# Nanobody mutations against a cassava CDC48 N-terminal subdomain protein

The target was the CDC48 N-terminal subdomain domain-containing protein from Manihot esculenta.

Target sequence: MANRTTSKQLTEADLKDCQLLISTGRPPVEEEGHAMGMKIYDKDGTYLSLPCSIYQRSDNLEIILAVNCNDFIREKGLAVNDKIILSEETMQDQAPRTYRVRIDVERYAFRLFGVDIWQNI

Starting nanobody: QVQLVQSGGGLVQAGGSLRLSCAASVRSVIFIRMGWYRQAPGKQRELVADISLSGRTNYADSGKGRFTISRDNAKNTVYLQMNRLKPEDTAVYYCHALYLGLFVEDAWGQGTQVTVSS

Every structure and effect described here came from computational prediction rather than measurement.

## CDR3 and its neighbouring loops

Trial 1 combined L53->D in the binder's CDR2 with L102->N in its CDR3 (numbered sequentially along the chain), and predicted affinity fell. Neither the starting design nor the variant could be placed reliably on the target, so there were no contacts to explain the drop. Both mutations traded a leucine for a polar residue of similar size, which suggested that hydrophobic surface mattered at one or both sites.

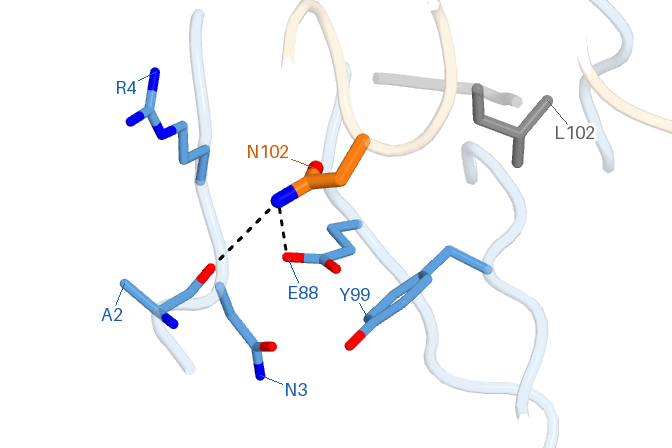
Binder L102->N near target R4, E88 and Y99, with the old binder laid onto the new pose, the old side chain gray, the new one orange and target residues blue. Dashes in these pictures mark polar contacts in a single prediction; the text follows the consensus of the predictions, so the two can differ.

Trial 2 made L102->Y alone, which lowered predicted affinity. The binding pose remained uncertain, but this time the loss belonged to a single position. A large aromatic ring with a hydroxyl was apparently a poor substitute for the binder's leucine, whether because of its shape or its polarity.

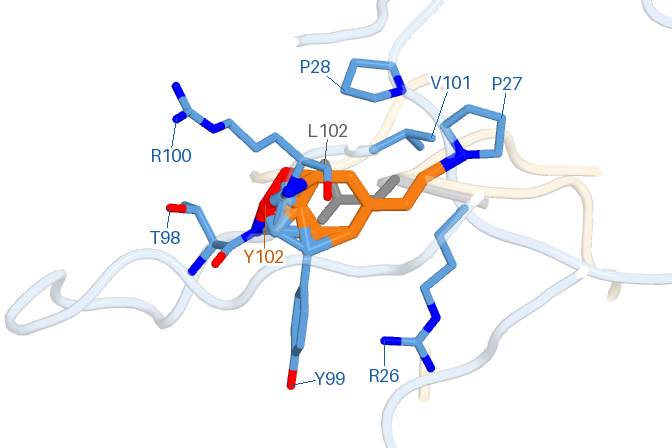
Binder L102->Y near target R26, P27 and Y99, with the old binder laid onto the new pose.

In trial 3, D106->N near the end of CDR3 left predicted affinity about the same. The mutation removed a negative charge while nearly preserving shape, and the new asparagine made no consistent contact with the target. The aspartate was retained.

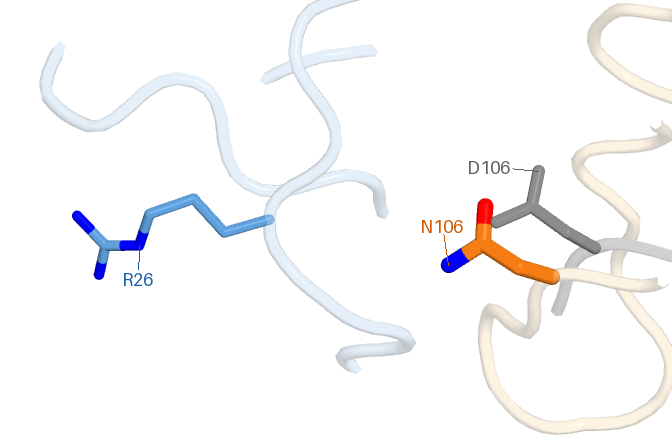
Binder D106->N, shown with target R26.

Trial 4 paired I32->Y in CDR1 with E105->R in CDR3, and predicted affinity dropped. One mutation added aromatic bulk and the other reversed a charge. Either could have been responsible, and there was no dependable pose to help separate them.

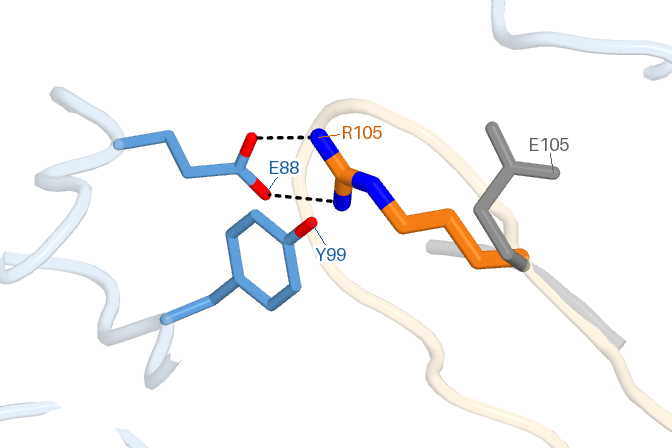
Binder E105->R near target E88 and Y99, with the old binder laid onto the new pose.

With I30->Y in CDR1 and F103->Q in CDR3, trial 5 produced no appreciable change in predicted affinity. The binder gained an aromatic ring in one loop and lost one in another, and its placement stayed unresolved. Two neutral mutations and two opposing effects would have looked alike, so this did not establish that binder F103 was dispensable.

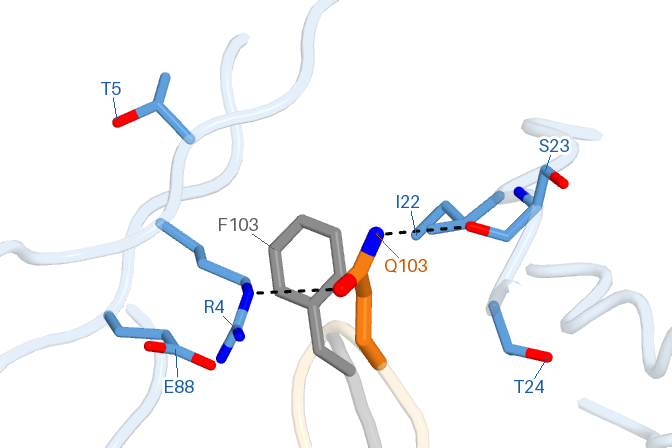
Binder F103->Q, shown with target R4, T5, I22 and E88.

Trial 6 tested V29->L in the binder's CDR1, and predicted affinity held steady. Leucine kept the position hydrophobic and extended its reach by a carbon. On its own, that did not settle the nanobody into a defined pose, and the variant was set aside.

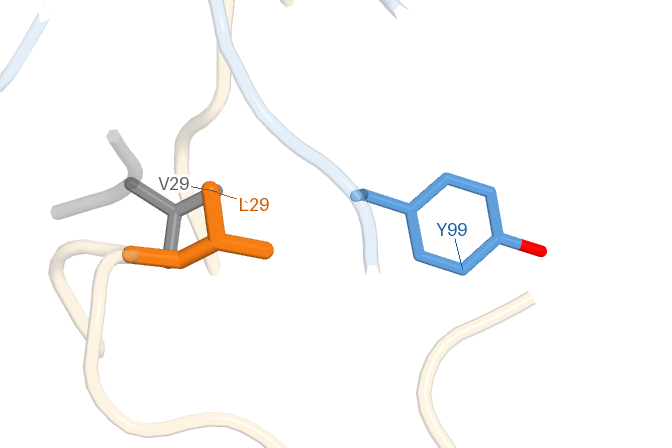
Binder V29->L, shown with target Y99.

Trial 7 introduced R56->T in CDR2 and L98->N in CDR3, leaving predicted affinity essentially unchanged. Small polar residues replaced a long, positively charged side chain and a hydrophobic one. Neither design had a pose trustworthy enough to show why this was tolerated.

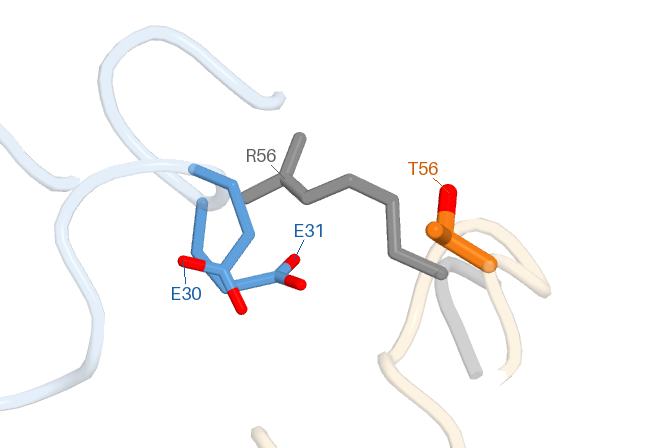
Binder R56->T, shown with target E30 and E31.

In trial 8, I30->K in CDR1 and L102->R in CDR3 together reduced predicted affinity. Contacts again could not be assigned. Both mutations put a positive charge in place of a hydrocarbon side chain, which would be costly if either site were buried. The starting nanobody remained the best design so far.

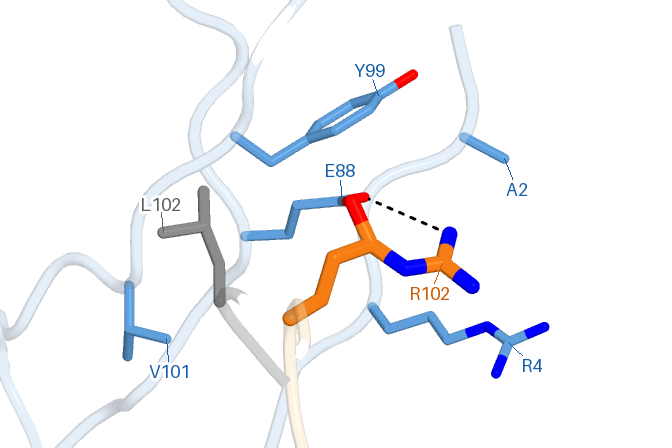
Binder L102->R near target R4, E88 and V101, with the old binder laid onto the new pose.

## The binder loops and the target's strands

Trial 9 combined binder V29->L with V104->P in CDR3, and predicted affinity rose. Where the starting design had lacked a clear pose, binder L29 now rested against Y99 on a target strand, while binder P104 lay against target T24 and the loop residue R26.

Because V29->L alone had made little difference, the gain appeared to need the mutation at 104, either by itself or together with L29. Valine branches right next to the backbone, and replacing it may have let CDR3 take a shape better suited to this surface. Both mutations were carried forward in the new best design so far.

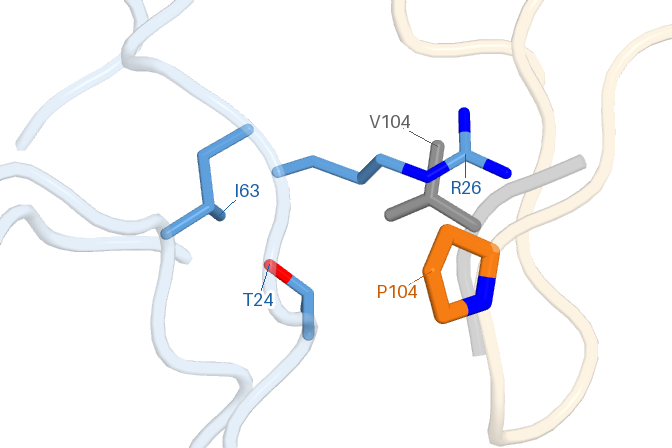
Binder V104->P, shown with target T24, R26 and I63.

Trial 10 added L100->H and F103->S to that design's CDR3, and predicted affinity fell. Binder L100 had touched target L65. Binder F103 had nestled against target R4, T5, I22 and E88, with a backbone hydrogen bond to E88. After the mutations, the pose was no longer reliable.

Serine could not cover the surface of a phenyl ring, and histidine was a more polar partner for a target leucine, so lost hydrophobic packing was a plausible cause. The blame could not be pinned on position 103, particularly as F103->Q had been part of a neutral pair in the starting design.

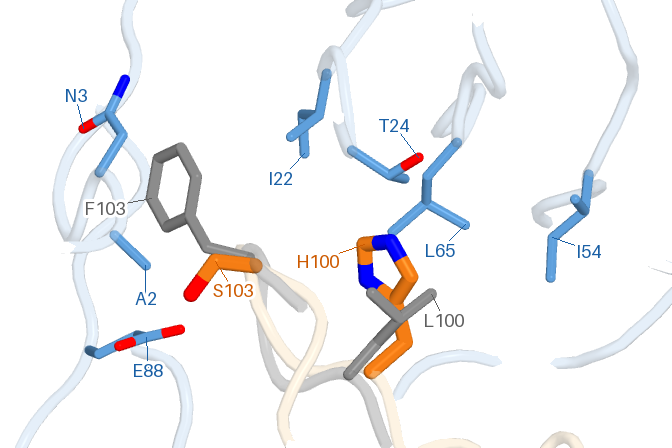
Binder F103->S and L100->H, shown with target I22, T24, L65 and E88.

The single mutation L102->D in trial 11 sent predicted affinity sharply down. Binder L102 had sat among target I22, M38, L86, S87, E88 and V101, and had made a backbone hydrogen bond to E88. With aspartate there, the binder had no well-defined placement.

Much of that patch was hydrophobic, and its only charged member was acidic. A carboxylate would probably have had to shed water with no compensating partner, and might also have been repelled by target E88. A preference for a suitably shaped nonpolar side chain also fitted the earlier losses in variants carrying asparagine, tyrosine or arginine here.

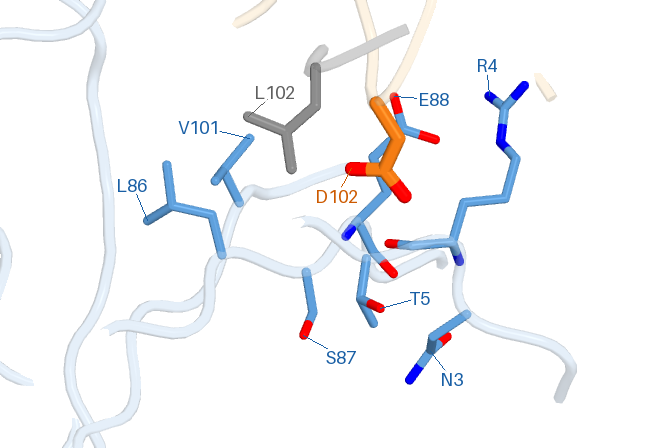
Binder L102->D near target L86, S87, E88 and V101, with the variant laid onto the earlier design's pose.

Trial 12 made S54->E in CDR2 and P104->Q in CDR3, and predicted affinity fell steeply. Binder S54 had formed hydrogen bonds with target E31, including a backbone one, and binder P104 had leaned on target T24 and R26. The variant could not be positioned with confidence.

Glutamate may have brought unwelcome negative charge to the target's acidic loop of E30, E31 and E32. Glutamine, meanwhile, replaced a compact nonpolar contact with a flexible polar side chain. Either or both could have caused the loss.

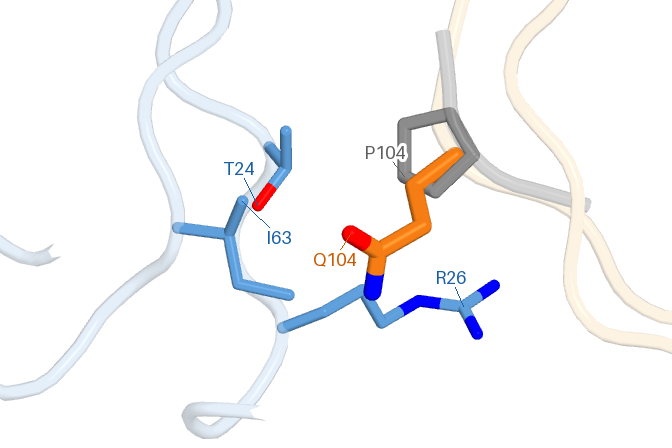
Binder P104->Q near target T24, R26 and I63, with the variant laid onto the earlier design's pose.

In trial 13, R33->Y in CDR1 came with L102->V, and predicted affinity declined. Binder R33 had lain against target V29, and binder L102 had occupied the patch around target M38 and L86, but the variant's contacts were uncertain. Valine, though hydrophobic, may have been too short to fill leucine's place. The accompanying loss of arginine kept that reading tentative, and the trial 9 design remained the best design so far.

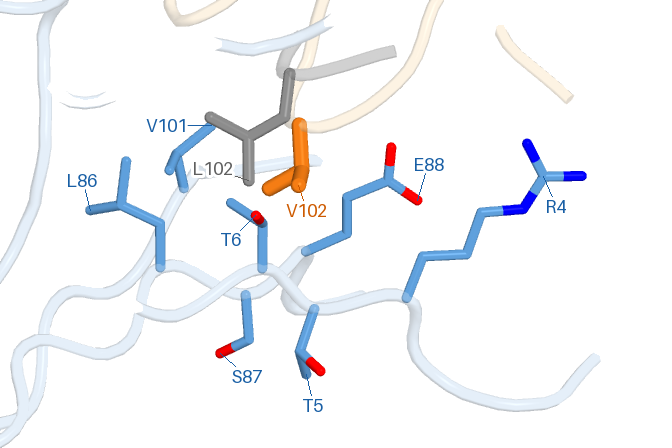
Binder L102->V, shown with target L86, S87, E88 and V101.

Trial 14 changed only G101->L in CDR3, and predicted affinity went up. The glycine had merely grazed target M38, L65, E88 and Y99, whereas the leucine packed against target E88, Y99, R100 and V101. In CDR1, binder V26 also gained a contact with target Y99.

The likely explanation was that leucine filled space that glycine had left empty beside the target's strands. Even charged residues such as glutamate and arginine have hydrocarbon stems that can support this kind of packing. The mutation joined L29 and P104 in the best design so far.

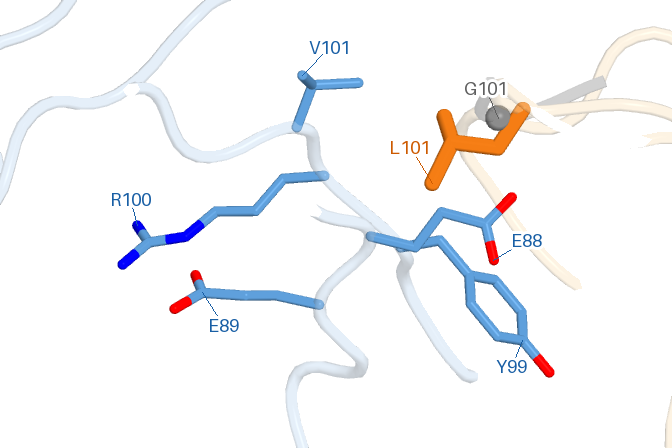
Binder G101->L, shown with target E88, Y99, R100 and V101.

## The target segment from T24 to H34

Trial 15 paired L53->N in CDR2 with D106->Y in CDR3, and predicted affinity stayed about level. Binder L53 had touched target H34, while the asparagine found no stable partner. Binder D106 had formed a salt bridge with target R26, and the tyrosine packed against that arginine instead.

The pose also shifted. Binder I32 reached target M36 and binder P104 reached target I63, while binder L98 lost its contact with target R26. These gains and losses may have roughly cancelled, and neither mutation was kept.

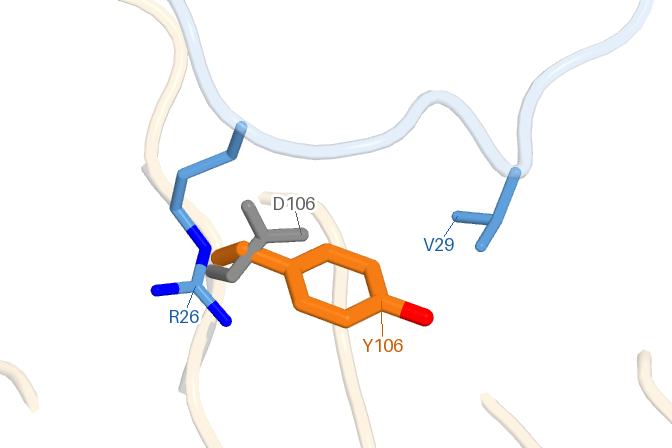
Binder D106->Y near target R26 and V29, with the old binder laid onto the new pose.

Trial 16 brought S28->N in CDR1 together with P104->L in CDR3, and predicted affinity rose substantially. Binder N28 made a hydrogen bond to the backbone of target Y99, just as the serine had. At binder position 104, proline's contacts with target T24 and R26 gave way to leucine's with T24, G25 and P27, along with a new hydrogen bond between the backbones of binder L104 and target T24.

Proline has no backbone NH to donate, so leucine may have allowed main-chain pairing with the target strand while still supplying nonpolar surface. An NH alone seemed insufficient, since valine and glutamine also had one. Elsewhere, binder I32 and R33 gained contact with target E31, and R33 formed a salt bridge with it. Binder L98, L101 and L102 lost their contacts with target R26, Y99 and I22, respectively. The local changes pointed toward position 104, but neither mutation was tested alone, so the credit belonged to the pair. Both were kept.

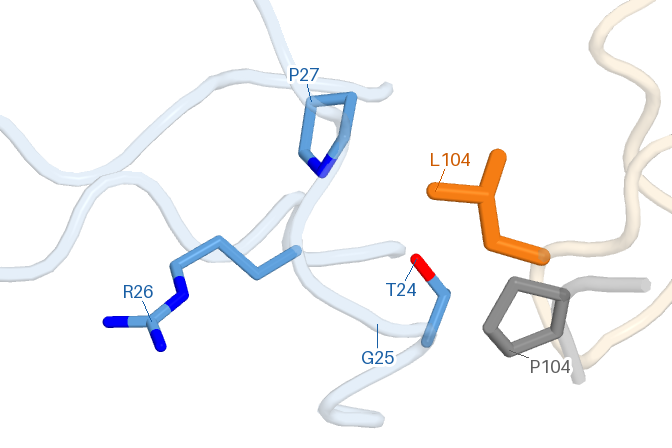
Binder P104->L, shown with target T24, G25, R26 and P27.

## The whole interface

The trial 16 design was the best overall, with predicted affinity far above the start and a modelled interface of moderate confidence. It carried S28->N, V29->L, G101->L and V104->L, the last reached by way of proline.

Final nanobody: QVQLVQSGGGLVQAGGSLRLSCAASVRNLIFIRMGWYRQAPGKQRELVADISLSGRTNYADSGKGRFTISRDNAKNTVYLQMNRLKPEDTAVYYCHALYLLLFLEDAWGQGTQVTVSS

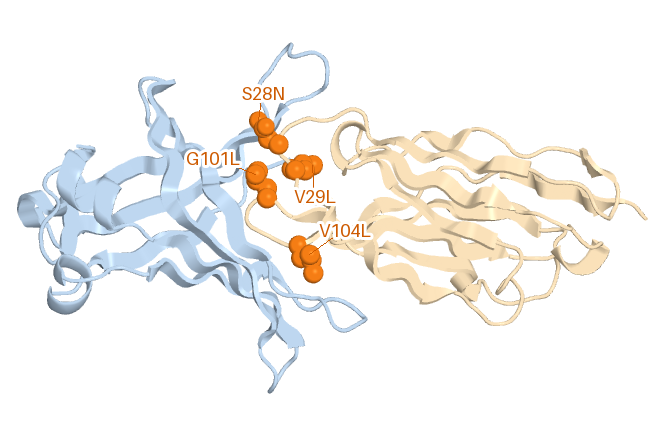
The final complex, with the target pale blue, the binder pale orange and side chains that differ from the start shown as orange spheres.

The predictions favored a hydrophobic CDR3 stretch, from binder L100 to L104, laid against the target's strands. The clearest evidence supported leucine at binder 102, in the patch around target M38, L86 and V101, and leucine rather than glycine at binder 101. Binder F103 supplied an aromatic ring near target I22, and binder L104 combined nonpolar packing with a backbone hydrogen bond to target T24.

Around that core, the favored design set binder V26 and L29 against target Y99, whose backbone made hydrogen bonds with binder R27 and N28. Charges were complementary: binder R33 and R56 met target E31 and E32, and binder E105 met target R4. The small, polar binder S54 also ended up hydrogen bonded to target E32. These outer contacts were less well established, as no single mutation showed any of them to be essential.

The clearest things to avoid were aspartate or tyrosine at binder 102, and no other replacement tried there came out ahead. More tentatively, the paired mutations argued against making the CDR3 core polar or pointing an acidic side chain at the target's E30 to E32 loop.